# Reading a minibinder's interface with an HMA domain

The surface covered in this tutorial runs across a β-sheet, along its exposed edge and onto a neighbouring helix. It belongs to an HMA domain-containing protein from the grass family, Poaceae, and the sequence may represent just one domain.

Target: MSDKFYRMTVRMSIDCNGCYKRIRRVLLQMQEDLDSHLIDRKQQRVSVCGAFVPQDVAIKLRNKANRRVEILEIKEIDAGDGHRP

Starting binder, 93 residues: QGPLAEFPIRAKQSEEEMEEILKEVYKKYKDKVNIKMSKEEEEEDGVNAFSFSIFSDKDIDEDEFFAIMKEIKRELEELLEELEEEEEEEEEQ

Backbone model:
Amino acid sequence: MSDKFYRMTVRMSIDCNGCYKRIRRVLLQMQEDLDSHLIDRKQQRVSVCGAFVPQDVAIKLRNKANRRVEILEIKEIDAGDGHRP
Amino acid sequence: QGPLAEFPIRAKQSEEEMEEILKEVYKKYKDKVNIKMSKEEEEEDGVNAFSFSIFSDKDIDEDEFFAIMKEIKRELEELLEELEEEEEEEEEQ
């Protein structure tokens, strides 16, 4: 019914290449939930976009990556019109 | 290194075919972002898992960055849909 598209930003520990690769692989495996992701290693942040329920994705990410996930922001994204270059 | 965004696409195309498709889409965005493709692994029945990494050397707003990525993914998927030869029966009909 509601096809809301969200961008959710979380904080996760990404201190090494191994940590980065593990988180990246988990995110790519969650493609039923996620349209895309963004990893910012300097800020220790991960953003995910898609038509999902934020709570469910946060829980799934925590379980699959086996590390703390702190939700920082949830934004509803208006595709195509709400943003200009 | 700044933020890196990625999205996956599963497709039967070879890595070379996907590279050609990516080059066509990338021309439109080369002044805004950089795109890298990698083939992760074959999943099943010859379907390949590709990931497309997008990053910018310029200061770019996160909302704009995700919007560009969404457009790139859409364009790639549209071209792939046009090329889906398996949905057309070429053998005895």
């Amino acid at each position: 019914m509601s096809d809301k598209f969200y961008r959710m930003t979380v904080r996760m520990s990404i201190d090494c290449n191994g940590c980065y690769k593990r988180i990246r692989r988990v995110l790519l495996q969650m493609q039923e939930d996620l349209d895309s992701h963004l990893i910012d290693r300097k800020q220790q942040r991960v953003s995910v976009c898609g038509a999902f329920v934020p709570q469910d994705v946060a829980i799934k990410l925590r379980n699959k990556a086996n590390r703390r996930v702190e939700i920082l922001e949830i934004k509803e994204i208006d595709a195509g019109d709400g943003h200009r270059p | 290194q700044g933020p890196l965004a990625e999205f996956p696409i599963r497709a039967k195309q070879s890595e070379e075919e996907m590279e050609e498709i990516l080059k066509e889409v990338y021309k439109k965005y080369k002044d805004k972002v950089n795109i890298k493709m990698s083939k992760e692994e074959e999943e099943e029945d010859g379907v390949n898992a590709f990931s497309f990494s997008i990053f910018s050397d310029k200061d770019i707003d996160e909302d704009e960055f995700f919007a560009i990525m969404k457009e790139i993914k859409r364009e790639l998927e549209e071209l792939l849909e046009e090329l889906e030869e398996e949905e057309e029966e070429e053998e005895e009909q």

All structures and binding effects here are computed, and none is measured.

The binder's first strand pairs with the target's edge strand through backbone hydrogen bonds at H37 and I39, while its second helix lies across the sheet. Each candidate carries one or more mutations and is compared with the parent, the best design so far. Mutations always refer to the binder.

## The helix over the sheet

What does Q1E/E62Y do, changing the binder's tip and its second helix?

Prediction: computed binding stays about level, and the parent is kept. Binder E62 hydrogen-bonds to target S47, whereas tyrosine lies against target L38 and D40 and hydrogen-bonds to D40. One set of contacts may simply substitute for another. Position 1 only grazes target K42 either way.

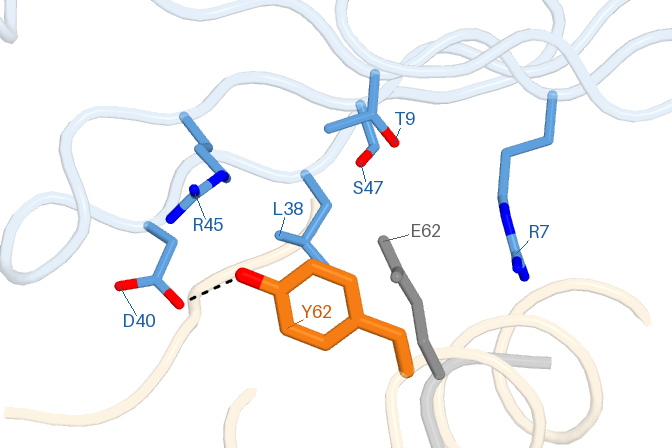
E62Y near target L38, D40 and S47, with the old side chain gray, the new one orange and target residues blue. Dashes in these pictures mark polar contacts in a single prediction; the description keeps to bonds found in a majority of the models.

How does F66W, a larger ring in the same helix, compare?

Prediction: the modelled interface is essentially unchanged, so phenylalanine stays. Both rings cover target R7, L38, S47 and C49. Tryptophan also reaches target H37, but binder E62 loses its hydrogen bond to S47, perhaps offsetting the extra coverage.

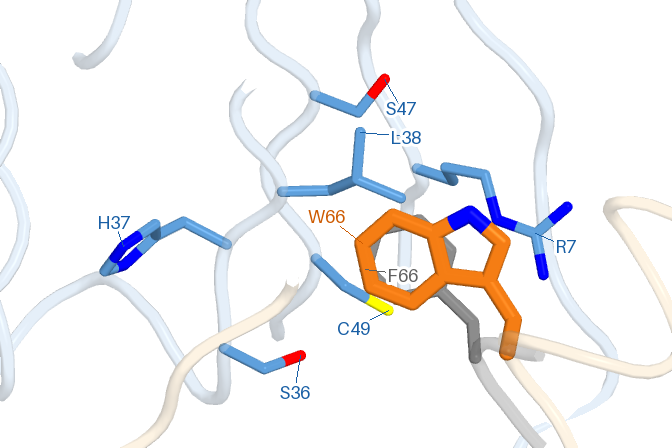
F66W among target R7, H37, L38, S47 and C49.

What about K70Y, one helical turn along?

Prediction: the score hardly moves, and the mutation is not kept. Lysine only brushes target F5, while tyrosine settles against it. Aromatic rings often pair well, but this added contact brings no evident benefit.

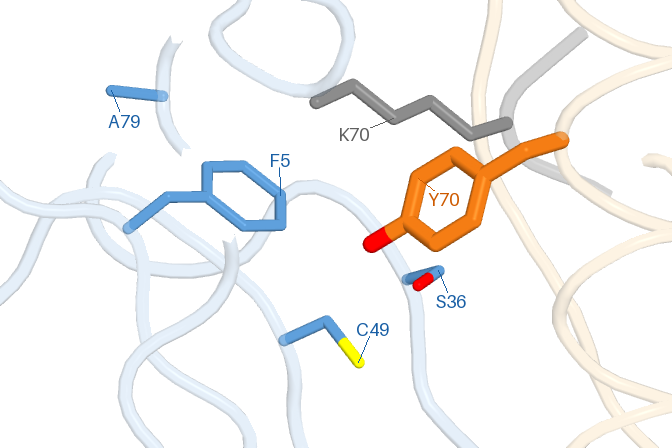
K70Y beside target F5, S36 and C49.

What follows from E62P, near the start of this helix?

Prediction: the candidate is inferior by the score and is dropped. Proline gives up the hydrogen bond to target S47, finds no lasting partner, and the binder sits differently. Earlier candidates lose that bond without penalty, so proline's rigid backbone or lack of replacement contacts is a likelier cause.

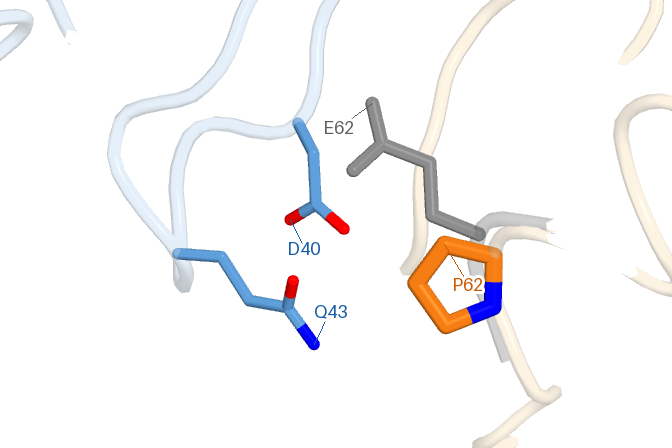
E62P near target D40 and Q43, with the old binder overlaid on the new pose.

## The paired strand and its surroundings

How does P3M/E77N fare, with one mutation in the first strand and one in the second helix?

Prediction: the modelled interface improves, and this becomes the parent. Binder P3 touches target L38 and D40, while methionine here touches only D40. Position 77 has no consistent contact before or after. These contacts do not explain the gain. Removing proline might ease strand pairing, but neither mutation is tested alone.

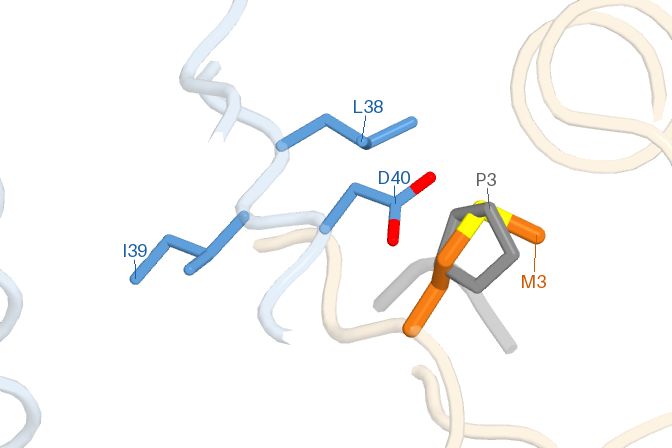
P3M alongside target L38, I39 and D40.

What happens with A5L, in the middle of the first strand?

Prediction: computed binding goes up sharply, and leucine is carried forward. Both side chains meet target L38, but leucine offers much more nonpolar surface and probably fills the space beside it better. Elsewhere, binder S51 gains a hydrogen bond to target Q31, and binder M69 leaves target S36.

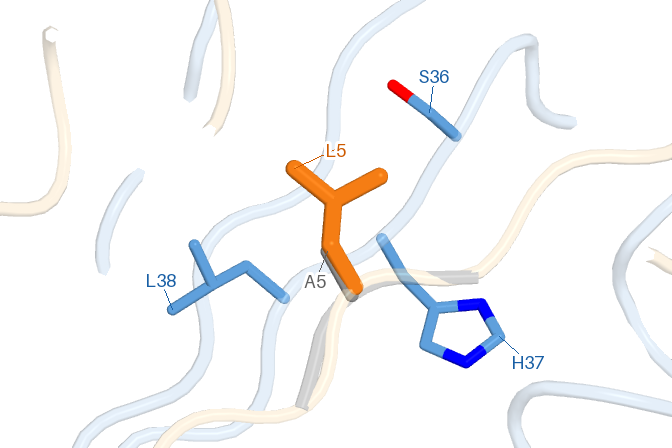
A5L facing target S36, H37 and L38.

Where does S53Q, in the third strand, leave the design?

Prediction: it brings a loss, and serine stays. Serine skims target R24, and the longer glutamine merely skims Y20 as well. Binder L4 loses contact with R24 and binder S51 its bond to target Q31, although binder E6 and M69 pick up target L28 and S36. A longer side chain may unsettle the fit against the target's helix.

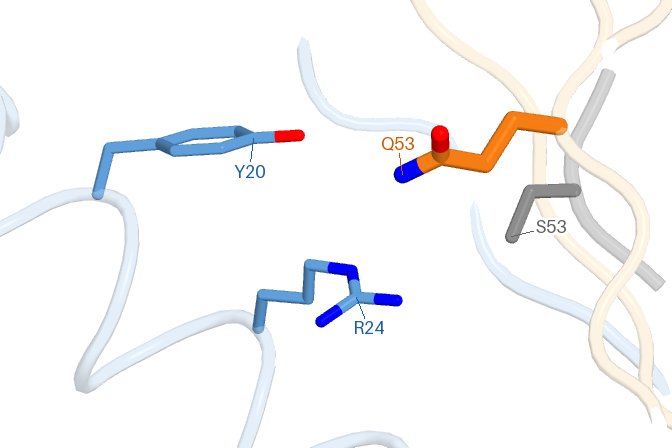
S53Q near target Y20 and R24.

What is the combined effect of M3Q/L4A/S53R, spanning the first and third strands?

Prediction: the modelled interface deteriorates, so none is retained. In the parent, binder M3 reaches target L38 and D40, but glutamine keeps only D40. Alanine at position 4 preserves the backbone bond to target I39 while losing leucine's contact with target R24. Binder R53 hydrogen-bonds to target Y20, yet presses its positive charge close to R24. Reduced nonpolar contact and repulsion could both contribute.

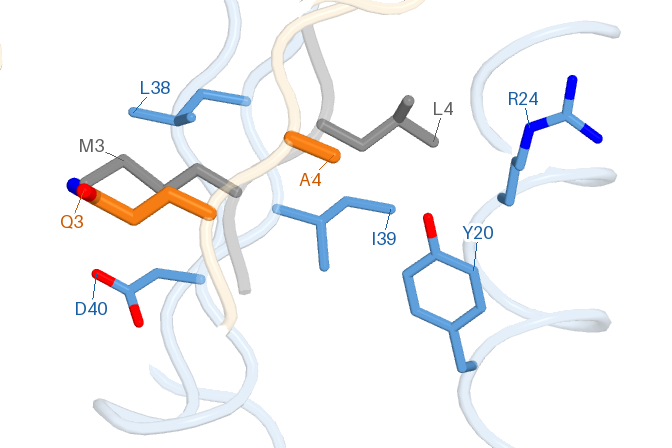
L4A and M3Q with target R24, L38, I39 and D40.

And Q1W/L4I/K70Y, which alters the tip, first strand and second helix?

Prediction: computed binding goes down, and the parent stands. Tryptophan loses the faint contact with target K42. Isoleucine keeps the backbone bond to target I39 but misses R24. Binder K70 touches target H83 in this parent, and tyrosine adds F5, D35 and C49, while binder K73 loses its salt bridge to D35. K70Y alone is neutral in the starting design, but blame cannot be assigned within this trio.

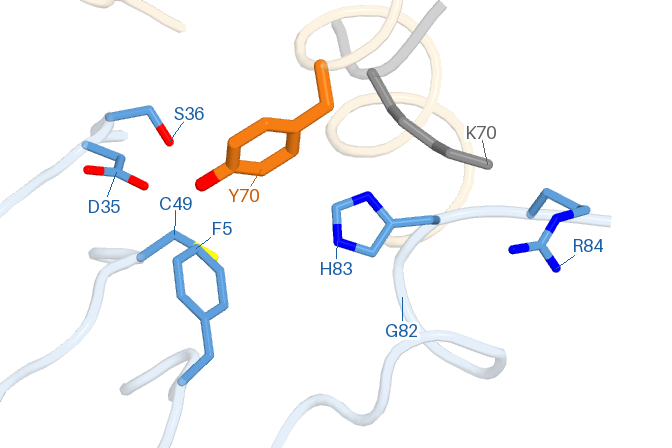
K70Y among target F5, D35, C49 and H83.

What comes of Q1S/E40L/I60L, all in binder loops?

Prediction: the candidate is superior by the score and becomes the parent. Serine, like glutamine before it, just grazes target K42. Binder E40 has no stable partner in the parent, and leucine only brushes target Q31. Position 60 makes no lasting contact with either side chain. Such sparse contacts leave the gain unexplained, and no single mutation can be credited.

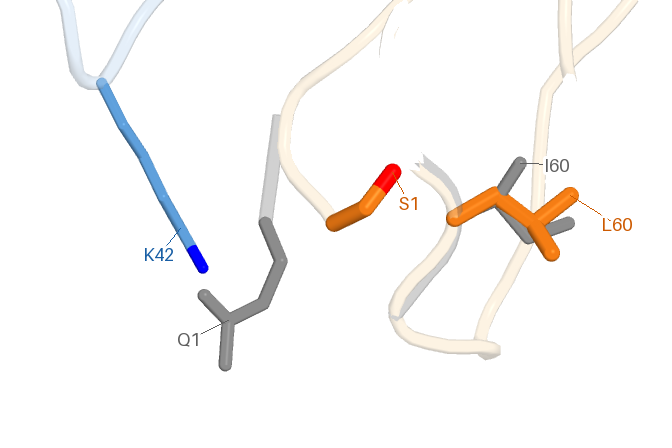
Q1S and I60L, shown with target K42.

How does the first strand respond to F7Q?

Prediction: the result is a loss, so phenylalanine remains. Its ring rests against target S36. Glutamine keeps that contact, adds target D35 and hydrogen-bonds to its backbone, but binder L4 and S51 lose their contacts with target R24 and Q31. The ring may support the local fit in a way that a new hydrogen bond cannot replace.

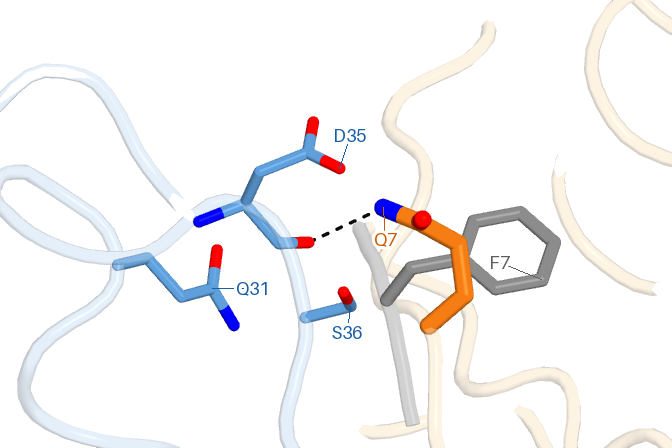
F7Q beside target Q31, D35 and S36.

What does L5K do in the same strand?

Prediction: the modelled interface deteriorates severely, and the mutation is discarded. Leucine sits against target L38, whereas with lysine no reliable binding arrangement emerges. There are no new contacts to interpret, but placing a charge in this nonpolar spot is plausibly costly.

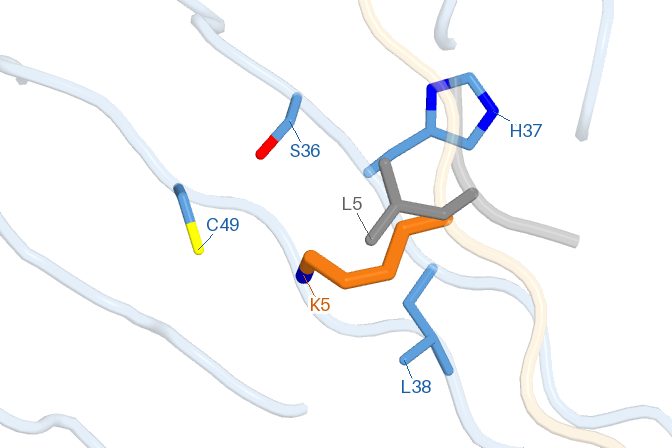
L5K with target S36, H37, L38 and C49.

What about L5I at that position?

Prediction: computed binding holds steady, and leucine is kept. Isoleucine also meets target L38, and binder M69 regains target S36. Size and nonpolar character seem to matter more here than where the side chain branches.

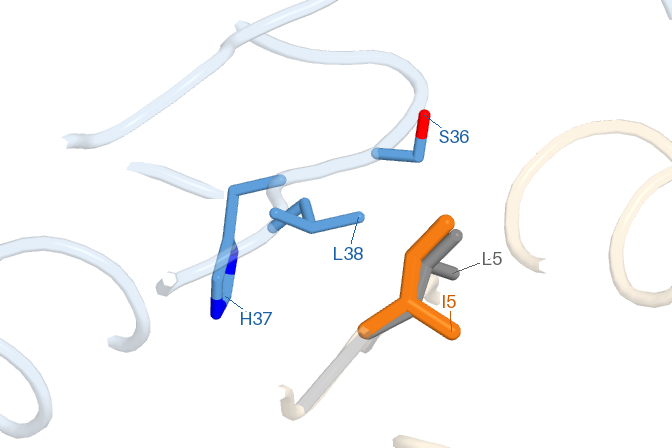
L5I facing target S36, H37 and L38.

## Across the sheet and around the rim

How does S1Y/F66S compare, changing the tip and second helix?

Prediction: the candidate is far inferior by the score and is set aside. Position 1 trades a glancing contact with target K42 for one with R41. Serine at 66 loses the ring's hold on target R7, L38, S47 and C49, and binder K73 loses its salt bridge to target D35. A new bridge from binder D59 to K42 does not compensate. Removing the ring is the likely cause, though it is not tested alone.

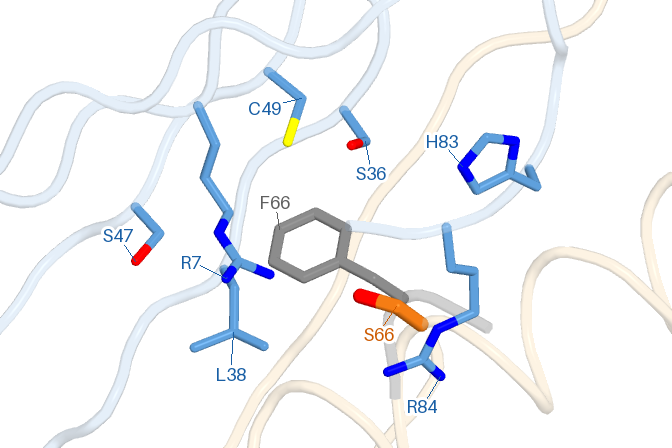
F66S with target R7, L38, S47 and C49.

What is the effect of S51L in the third strand?

Prediction: there is no clear gain or loss, so serine stays. Its hydrogen bond to target Q31 gives way to a nonpolar contact with target L28, and binder L4 parts from target R24. Several inferior candidates lose those same contacts, but this result suggests that neither is indispensable.

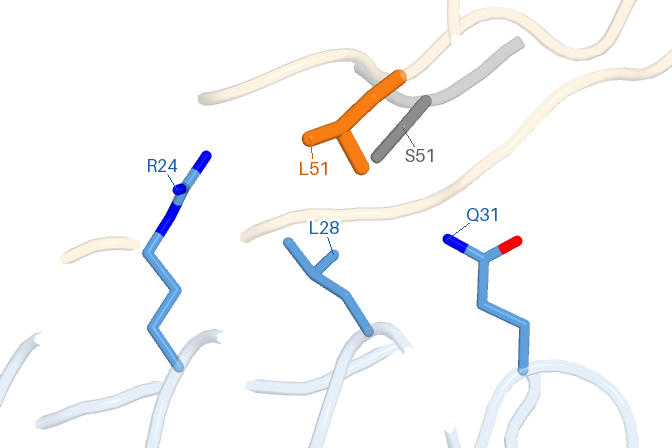
S51L near target R24, L28 and Q31.

How does K70S play out in the second helix?

Prediction: the score is much the same, and the parent is unchanged. Lysine lies against G82 and H83 in the target's tail. Serine still touches H83 and hydrogen-bonds to its backbone, while binder K73 reaches target P85. This rim position appears to accept quite different side chains.

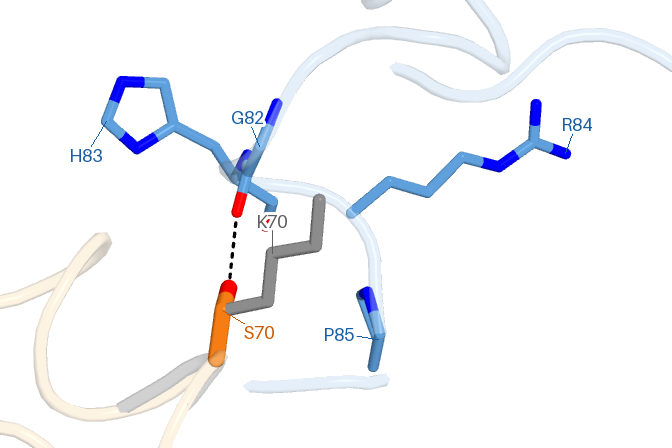
K70S beside target G82, H83, R84 and P85.

What happens with L5A in the first strand of this parent?

Prediction: computed binding falls, and leucine is retained. Alanine still touches target L38. Binder S51 exchanges its bond to target Q31 for contact with L28, and binder E6 and F66 add target L28 and H37. Despite these additions, a methyl group seems too small for the space, in agreement with the A5L result.

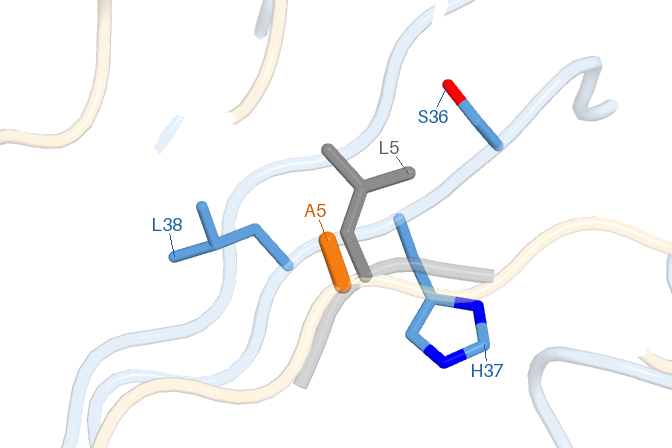
L5A facing target S36, H37 and L38.

What does F65Y do in the second helix?

Prediction: the modelled interface neither improves nor deteriorates appreciably, so phenylalanine stays. Both rings lean on target L38, and the added hydroxyl finds no hydrogen-bond partner on the target.

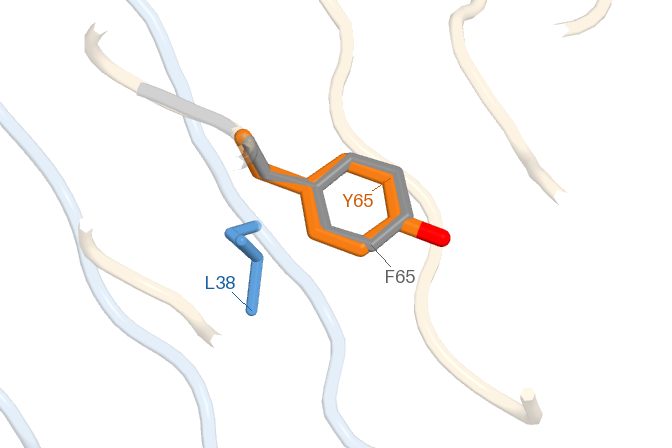
F65Y next to target L38.

## What this target wants

The best design carries Q1S/P3M/A5L/E40L/I60L/E77N. It is far superior to the start by the score, and its interface is predicted with confidence.

Final binder: SGMLLEFPIRAKQSEEEMEEILKEVYKKYKDKVNIKMSKLEEEEDGVNAFSFSIFSDKDLDEDEFFAIMKEIKRELNELLEELEEEEEEEEEQ

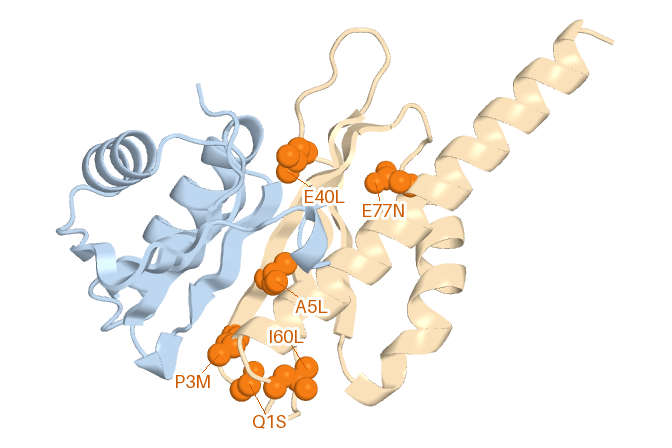
The final complex, with the target pale blue, the binder pale orange and side chains that differ from the start as orange spheres.

The predictions favor a paired strand beside a nonpolar cluster around target L38. Binder G2, L4 and E6 make backbone hydrogen bonds to target R41, I39 and H37, while binder M3, L5, F65 and F66 gather around L38. Position 5 gives the clearest lesson: leucine or isoleucine suits it, alanine is inferior, and lysine is far inferior. Position 66 appears to need a large ring, either phenylalanine or tryptophan. Position 65 accepts phenylalanine or tyrosine, and position 7 prefers phenylalanine to glutamine.

Charged partners border this cluster. Binder E6 pairs with target R24, binder E62 and D63 with target R7, and binder K73 with target D35, although most of these bridges are not tested directly. Positions 51 and 70 tolerate some variety without a predicted gain.

The predictions argue against a charge or a tiny side chain at 5, proline at 62 and a longer side chain at 53. Less certainly, since those mutations come in combinations, they also argue against replacing L4 or stripping the ring from 66. Extra contacts at the rim appear to count for less than a well-filled nonpolar centre.